Interviewer: The target is a DUF1330 domain-containing protein from Alphaproteobacteria, and the site is a mostly helical patch with adjoining loops. Our binder is a nanobody.

Target sequence: MAAYIIAQIDVTDLEGYKKYASQTVAIAESFGGKCLVKAGASEQIEGAGPDRHVVIEMPDVATAKAFYNSDVYRAILPIALKNSNRDLVIVEGV

Starting nanobody: EVQLLESGGGEVQPGGSLRLSCAASGFTLETGVVSWYRQAPGKQREWVSYITSDGGTRYAESVKGRFTISRDNAKNTLYLQMSSLRAEDTAVYYCAKLVRVRDSSGFPIFELVWGQGTLVTVKP

Modelled complex:
């Protein structure tokens, strides 16, 4: 079963955040990931939330966790945490 | 100069086996993540397998139990041992390596480097 990494991101420093964002697709792809949404145009239909969204399809939940916990991803993660407030979940697909 | 060069493709009967090789030059395969992908005619490229620096391996469900990824650090070469081959395994197979490079401002970033591919044809 595919898994999905879903992030909702409030970017607090765009120049800083781009140092992280520019390389996330390549890292995810090396783990078999496919980026489906990356900061695409969005319209808030209900509620309130950040305006930046990322959706990455992963081969399964275990691989999504391996990606997130990998040395390569962990090397760039502090850049994201310093330059944004974000919620990130791993969700199993159907 | 950074290069990945796949070899070992060819024609094979259903149920047969092949071993693909991916030789790296200009960088080491010992560190980071190295992957195999494949692309069948008219389809999008799909992930097959990866191996990490600590030897951890994962496989796409479609090849699990039939394909084995391995790495020979002394030869700086990645392998994909394929067995019980089926018609749906027909594709161009690519290796890919996540490499640390510098962007235009000198900041270190990760980039994915691809080989040229090797064709595997499983006869009907």
């Amino acid at each position: 079963m595919a898994a999905y990494i879903i992030a909702q991101i409030d970017v607090t420093d765009l120049e800083g955040y781009k140092k992280y964002a520019s390389q996330t697709v390549a890292i995810a792809e090396s783990f078999g990931g496919k980026c489906l949404v990356k900061a695409g145009a969005s319209e808030q239909i209900e509620g309130a939330g950040p305006d930046r969204h990322v959706v990455i399809e992963m081969p399964d939940v275990a691989t999504a966790k391996a990606f997130y916990n990998s040395d390569v991803y962990r090397a760039i993660l502090p850049i994201a945490l310093k330059n944004s407030n974000r919620d990130l979940v791993i969700v199993e697909g159907v | 100069e950074v290069q990945l060069l796949e070899s070992g493709g060819g024609e094979v009967q259903p149920g047969g086996s092949l071993r693909l090789s991916c030789a790296a030059s200009g960088f080491t395969l010992e560190t980071g993540v190295v992957s195999w992908y494949r692309q069948a005619p008219g389809k999008q490229r799909e992930w097959v397998s990866y191996i990490t620096s600590d030897g951890g391996t994962r496989y796409a469900e479609s090849v699990k139990g039939r394909f084995t990824i391995s790495r020979d650090n002394a030869k700086n070469t990645l392998y994909l041992q394929m067995s019980s081959l089926r018609a749906e395994d027909t594709a161009v197979y690519y290796c890919a390596k996540l490499v640390r490079v510098r962007d235009s401002s000198g900041f270190p970033i990760f980039e994915l480097v691809w080989g040229q591919g090797t064709l595997v044809t499983v006869k009907p």

How do they meet?

Designer: The nanobody's CDR loops and framework cover the target's helix around Gln23 to Phe31, along with nearby Pro59, Thr63 and Val72. Numbering is sequential along each chain, with no antibody scheme. Every structure and outcome here is computed, not measured.

Interviewer: Does the nanobody bind better with Ser104Glu/Phe107Arg in CDR3?

Designer: No, it is predicted to bind worse. Neither residue at 104 makes steady contact. Phe107 lies against target Lys19 and Ile79, whereas arginine loses Ile79 and brings a positive charge near Lys19. That lysine also loses its salt bridge to binder Asp103 and hydrogen bond to binder Ser105. Repulsion is plausible, though the edits aren't separated.

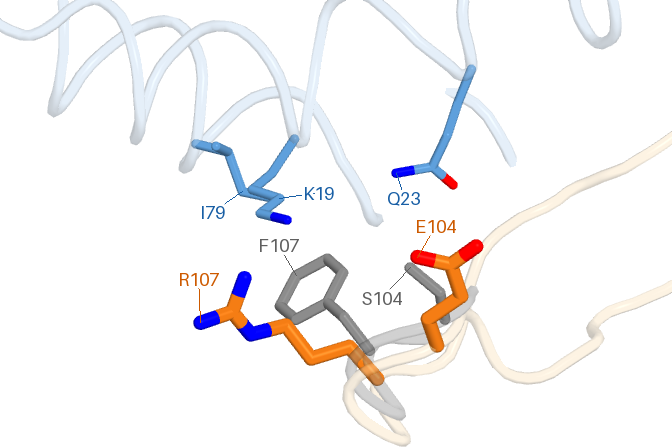
Ser104Glu/Phe107Arg near target Lys19, Gln23 and Ile79, with old side chains gray, new ones orange and target residues blue. Here and below, any dashes link polar atoms that lie close in one sampled model; the description keeps to bonds found in a majority of the models.

Interviewer: With Gly32Tyr in CDR1, is binding stronger or weaker?

Designer: Stronger, in the prediction, and this becomes the incumbent, the design that subsequent edits build on. Glycine makes no steady contact, while tyrosine reaches target Val72, probably covering more hydrophobic surface.

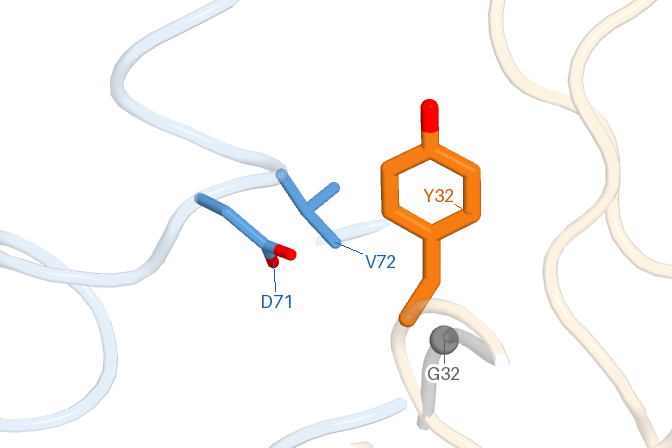
Gly32Tyr beside target Asp71 and Val72.

Interviewer: Would Leu112Tyr in CDR3 leave binding unaffected?

Designer: No, predicted binding drops sharply. Leucine rests against target Ala26, and with tyrosine the nanobody cannot be placed reliably. The ring may be too bulky so close to the helix.

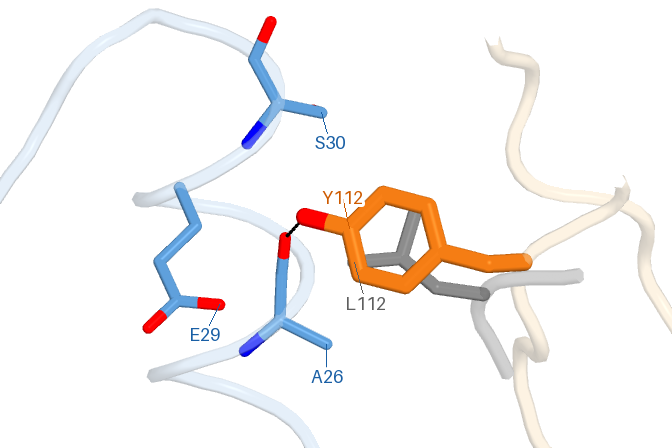
Leu112Tyr with target Ala26, Glu29 and Ser30.

Interviewer: How does Tyr32Gly/Phe107Arg fare against the incumbent?

Designer: It is predicted to fare far worse. Glycine gives up target Val72, and arginine again sits by target Lys19, which loses its bonds to binder Asp103 and Ser105. The two costs probably add up.

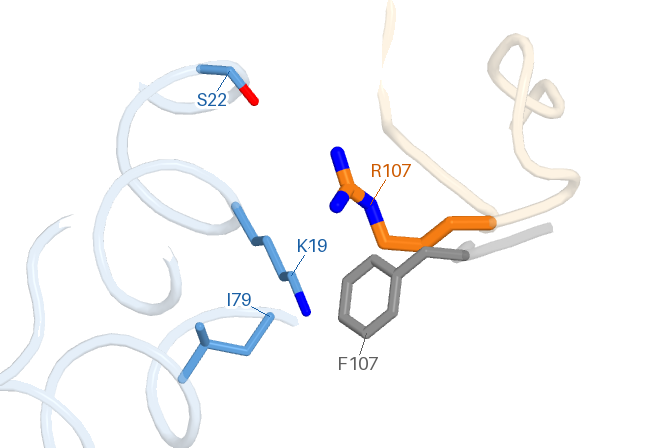
Phe107Arg with target Lys19, Ser22 and Ile79.

Interviewer: Does Gly56Ser/Glu111Ala make it bind better?

Designer: Yes, better as modelled, and both edits are kept. Position 56 in CDR2 has no steady contact either way, and Ala111 in CDR3 only grazes target Ala26. Target Ser30 gains contact with binder Leu112 but loses its backbone hydrogen bond to binder Ser35. These small shifts don't clearly explain the gain.

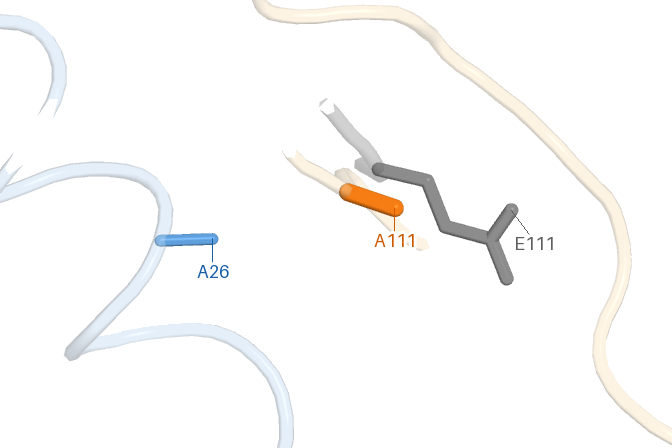
Glu111Ala near target Ala26.

Interviewer: Stronger or weaker with Val33Gly in CDR1?

Designer: Much weaker, by prediction. Valine sits against target Ser30 and Phe31, and glycine reaches neither. That probably leaves a gap, which a new contact between binder Phe110 and target Ala75 doesn't offset.

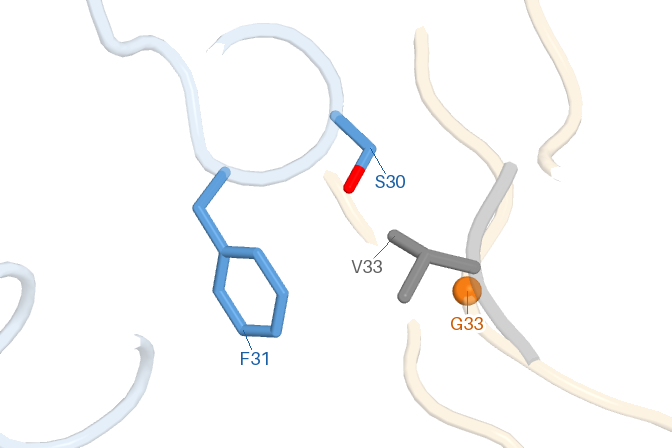
Val33Gly beside target Ser30 and Phe31.

Interviewer: Is binding unaffected by Pro108Leu in CDR3?

Designer: Yes, predicted binding is essentially unchanged, so the incumbent stays. Proline just brushes target Gln23, and leucine has no steady partner. Binder Asp103 and Ser105 let go of target Lys19, which suggests those bonds are dispensable.

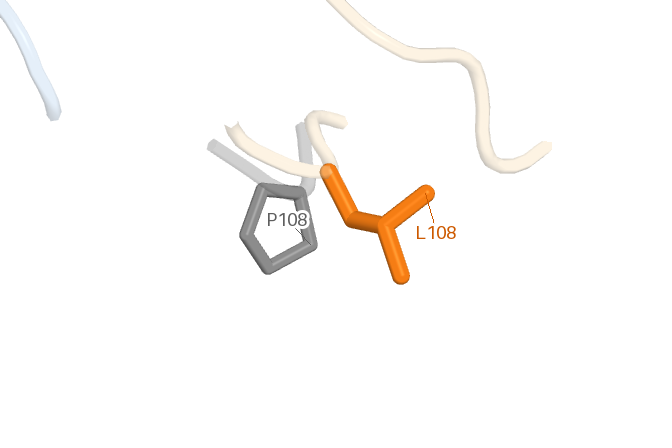
Pro108Leu, with no target residue close enough to draw.

Interviewer: How does Arg58Leu in CDR2 compare?

Designer: It fares far worse in the prediction. Arginine lies along target Ala62 and Thr63, while the leucine variant finds no dependable binding position. A branched, wholly nonpolar side chain may suit this partly polar surface poorly.

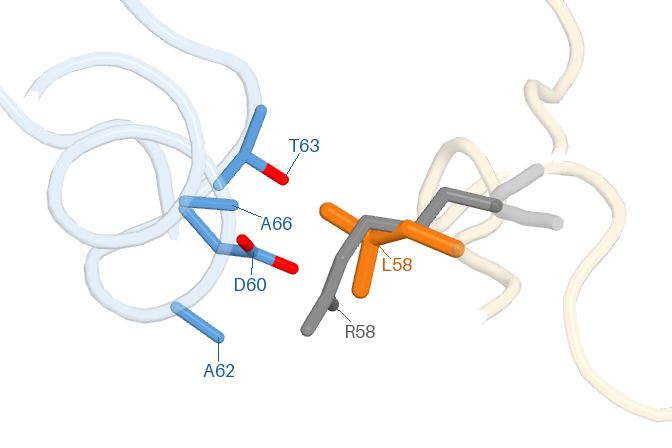
Arg58Leu with target Asp60, Ala62, Thr63 and Ala66.

Interviewer: Does Leu112Thr improve binding?

Designer: No, computed binding is far worse. In this incumbent, leucine spans target Ala26, Glu29 and Ser30, but threonine hardly reaches Ala26. Binder Arg58 also loses its contacts, despite gains elsewhere. Since tyrosine also does badly, position 112 seems to need leucine's size and nonpolar shape.

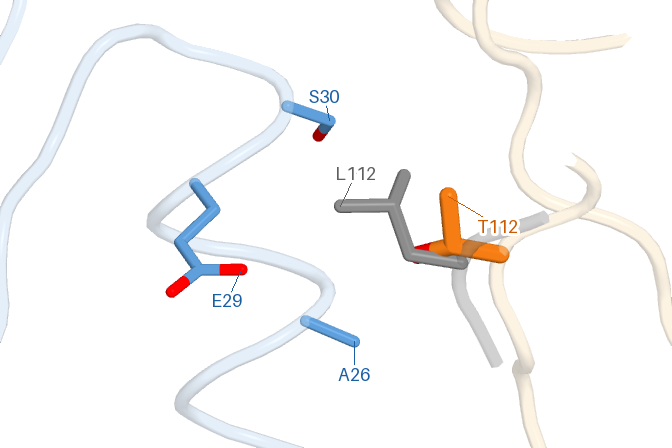
Leu112Thr beside target Ala26, Glu29 and Ser30.

Interviewer: Which word fits Phe110Met/Leu112Tyr, stronger or weaker?

Designer: Weaker, and the predicted drop is large. Phe110 in CDR3 normally nestles against target Ile27, Val72 and Ile76, with its backbone hydrogen-bonded to target Gln23. The variant has no trustworthy placement, but Leu112Tyr alone has that effect too, so methionine can't be judged.

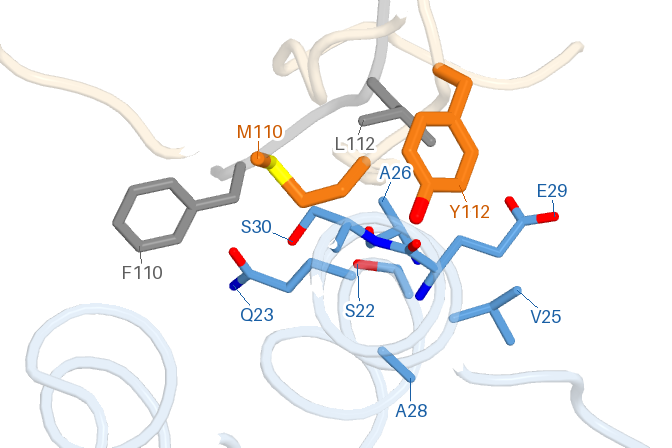
Phe110Met/Leu112Tyr laid onto the earlier design's pose, near target Gln23, Ala26, Glu29 and Ser30.

Interviewer: Would Asp103Gln/Phe107Met leave binding as it is?

Designer: No, it is expected to fall steeply. Methionine keeps phenylalanine's contacts with target Lys19 and Ile79, but glutamine loses the salt bridge to Lys19, and binder Ser105 loses its hydrogen bond. Pro108Leu sheds the same bonds harmlessly, so these losses alone don't explain the fall.

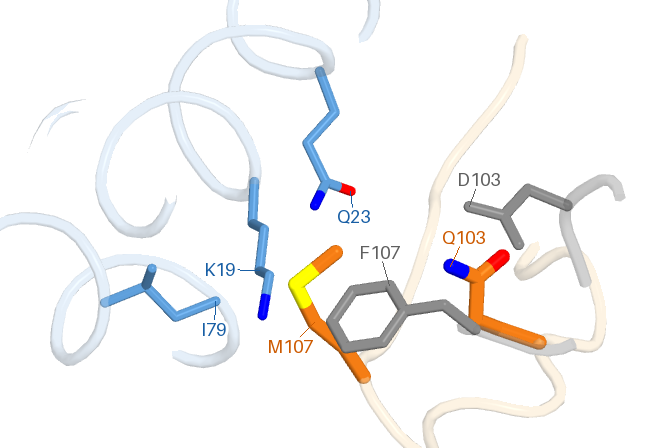
Asp103Gln/Phe107Met near target Lys19, Gln23 and Ile79, with the old binder laid onto the new pose.

Interviewer: And how does Asp103Glu fare by itself?

Designer: Far worse, as modelled. Glutamate keeps the charge but loses the bridge to target Lys19. Distant contacts shift too: binder Val33 leaves target Ser30, and binder Arg58 leaves target Ala62 and Thr63, while others form. Perhaps the shorter aspartate supports a CDR3 shape that seats the whole nanobody.

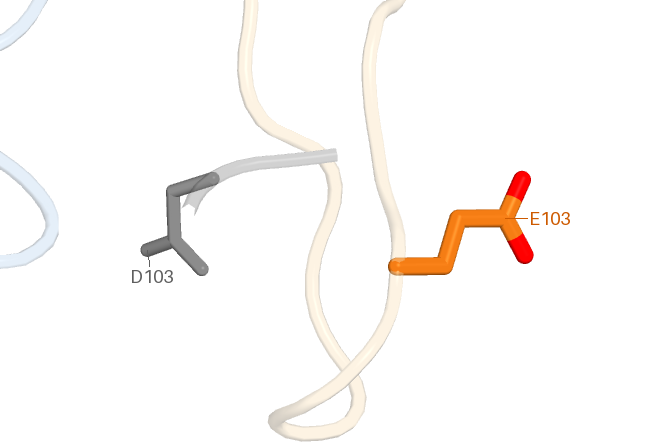
Asp103Glu, with the old binder laid onto the new pose and no target residue close enough to draw.

Interviewer: Is binding better with Phe107Tyr?

Designer: No, it is predicted to be about the same, and the edit isn't kept. Tyrosine stays against target Lys19 but loses target Ile79, suggesting that contact matters little.

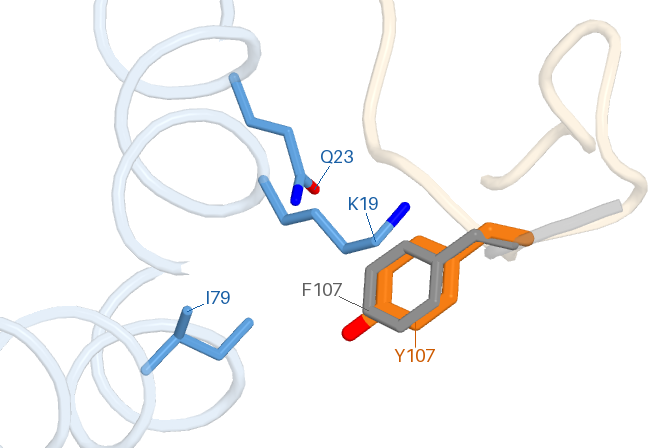
Phe107Tyr with target Lys19, Gln23 and Ile79.

Interviewer: Is Val34Ala/Phe107Ile stronger or weaker?

Designer: Stronger, by prediction, and it becomes the incumbent. Position 34 in CDR1 has no steady contact before or after. Isoleucine gives up target Lys19 and Ile79, and binder Asp103 and Ser105 release that lysine. Meanwhile, binder Ser35 regains its hydrogen bond to target Ser30, and binder Thr52 meets target Phe31. The nanobody may sit better on the helix, but neither edit can take sole credit.

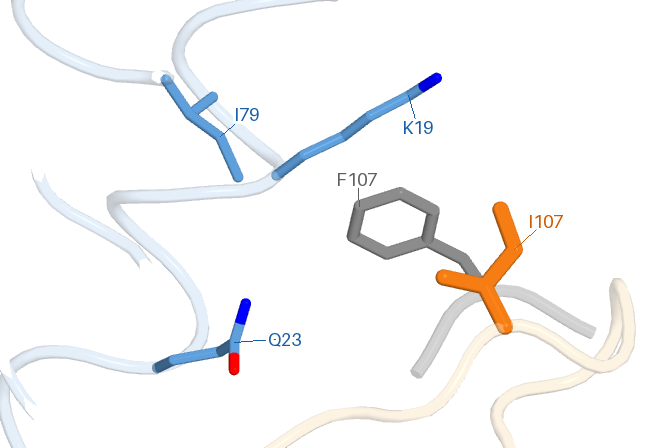
Phe107Ile with target Lys19, Gln23 and Ile79.

Interviewer: Is it true that Ser35Thr/Phe110Thr leaves binding unaffected?

Designer: No, modelled binding drops. Thr35 in CDR1 keeps the bond to target Ser30's backbone. Thr110 hydrogen-bonds to target Gln23 but loses target Ile27, Val72 and Ile76, and binder Ile109 slips off Gln23. Uncovering that hydrophobic patch is the likelier cause, though it isn't isolated.

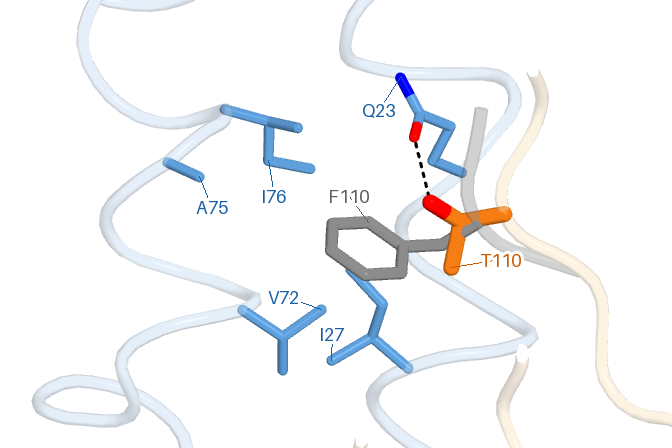
Phe110Thr with target Gln23, Ile27, Val72 and Ile76.

Interviewer: How does Arg58Gln do against the incumbent?

Designer: About equally in the prediction, so arginine stays. Glutamine loses target Ala62 and only skims target Thr63. Binder Asp103 and Ile107 engage target Lys19, while binder Ser35 loses its hydrogen bond. Set beside leucine's result, this suggests polarity matters more than charge at 58.

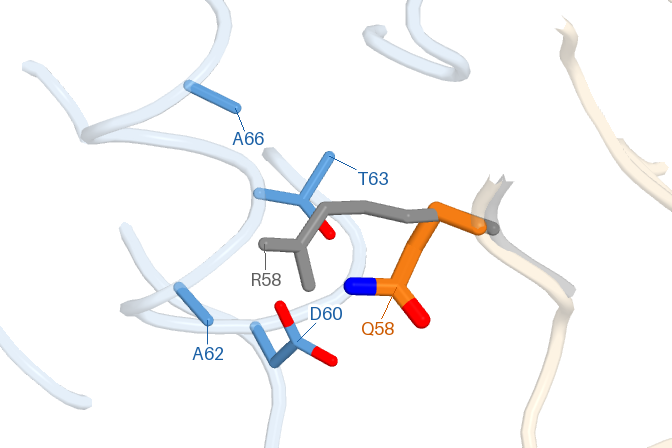
Arg58Gln with target Asp60, Ala62, Thr63 and Ala66.

Interviewer: Does it bind better with Tyr32Glu/Tyr50Leu?

Designer: No, predicted binding is worse. Glu32 still touches target Val72, and Leu50 in CDR2 still touches target Phe31, but binder Ser35 loses its hydrogen bond. Aromatic rings may cover these nonpolar partners better, though either edit could be responsible.

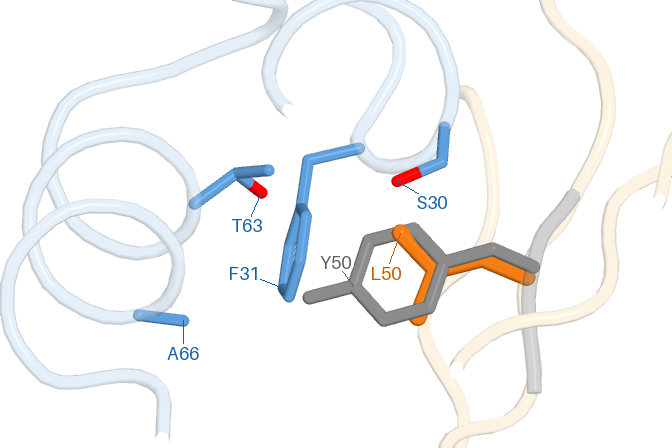
Tyr50Leu with target Ser30, Phe31, Thr63 and Ala66.

Interviewer: Which design is best overall?

Designer: The one carrying Gly32Tyr/Val34Ala/Gly56Ser/Phe107Ile/Glu111Ala. It is predicted to bind far better than the start, with a confidently modelled interface.

Final sequence: EVQLLESGGGEVQPGGSLRLSCAASGFTLETYVASWYRQAPGKQREWVSYITSDGSTRYAESVKGRFTISRDNAKNTLYLQMSSLRAEDTAVYYCAKLVRVRDSSGIPIFALVWGQGTLVTVKP

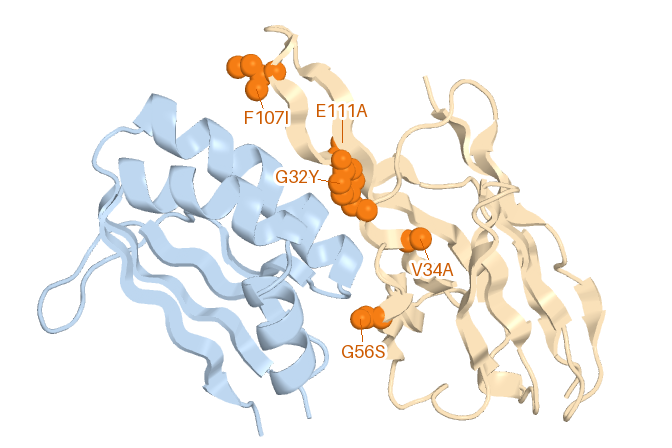
The final complex, with the target pale blue, the binder pale orange and side chains that differ from the start as orange spheres.

Interviewer: So what does this target want from a binder?

Designer: The predictions favor close, largely nonpolar coverage of its helices. Single edits support a tyrosine at binder position 32 against target Val72, a valine at 33 against target Ser30 and Phe31, and a leucine at 112 along target Ala26, Glu29 and Ser30. Paired edits suggest keeping aromatic rings at binder positions 110, over target Ile27, Val72 and Ile76, and 50, beside target Phe31.

The predictions also favor a long polar side chain at binder position 58 and aspartate at 103, even without its salt bridge. Binder Tyr37, Gln44, Trp47 and Leu98 make contacts too, but no trial tests them. Binder position 107 needs no steady contact, although both variants with arginine there, beside target Lys19, do worse. The clearest things to avoid in the binder are glycine at 33, leucine at 58, glutamate at 103, and either a bulky ring or a small polar side chain at 112.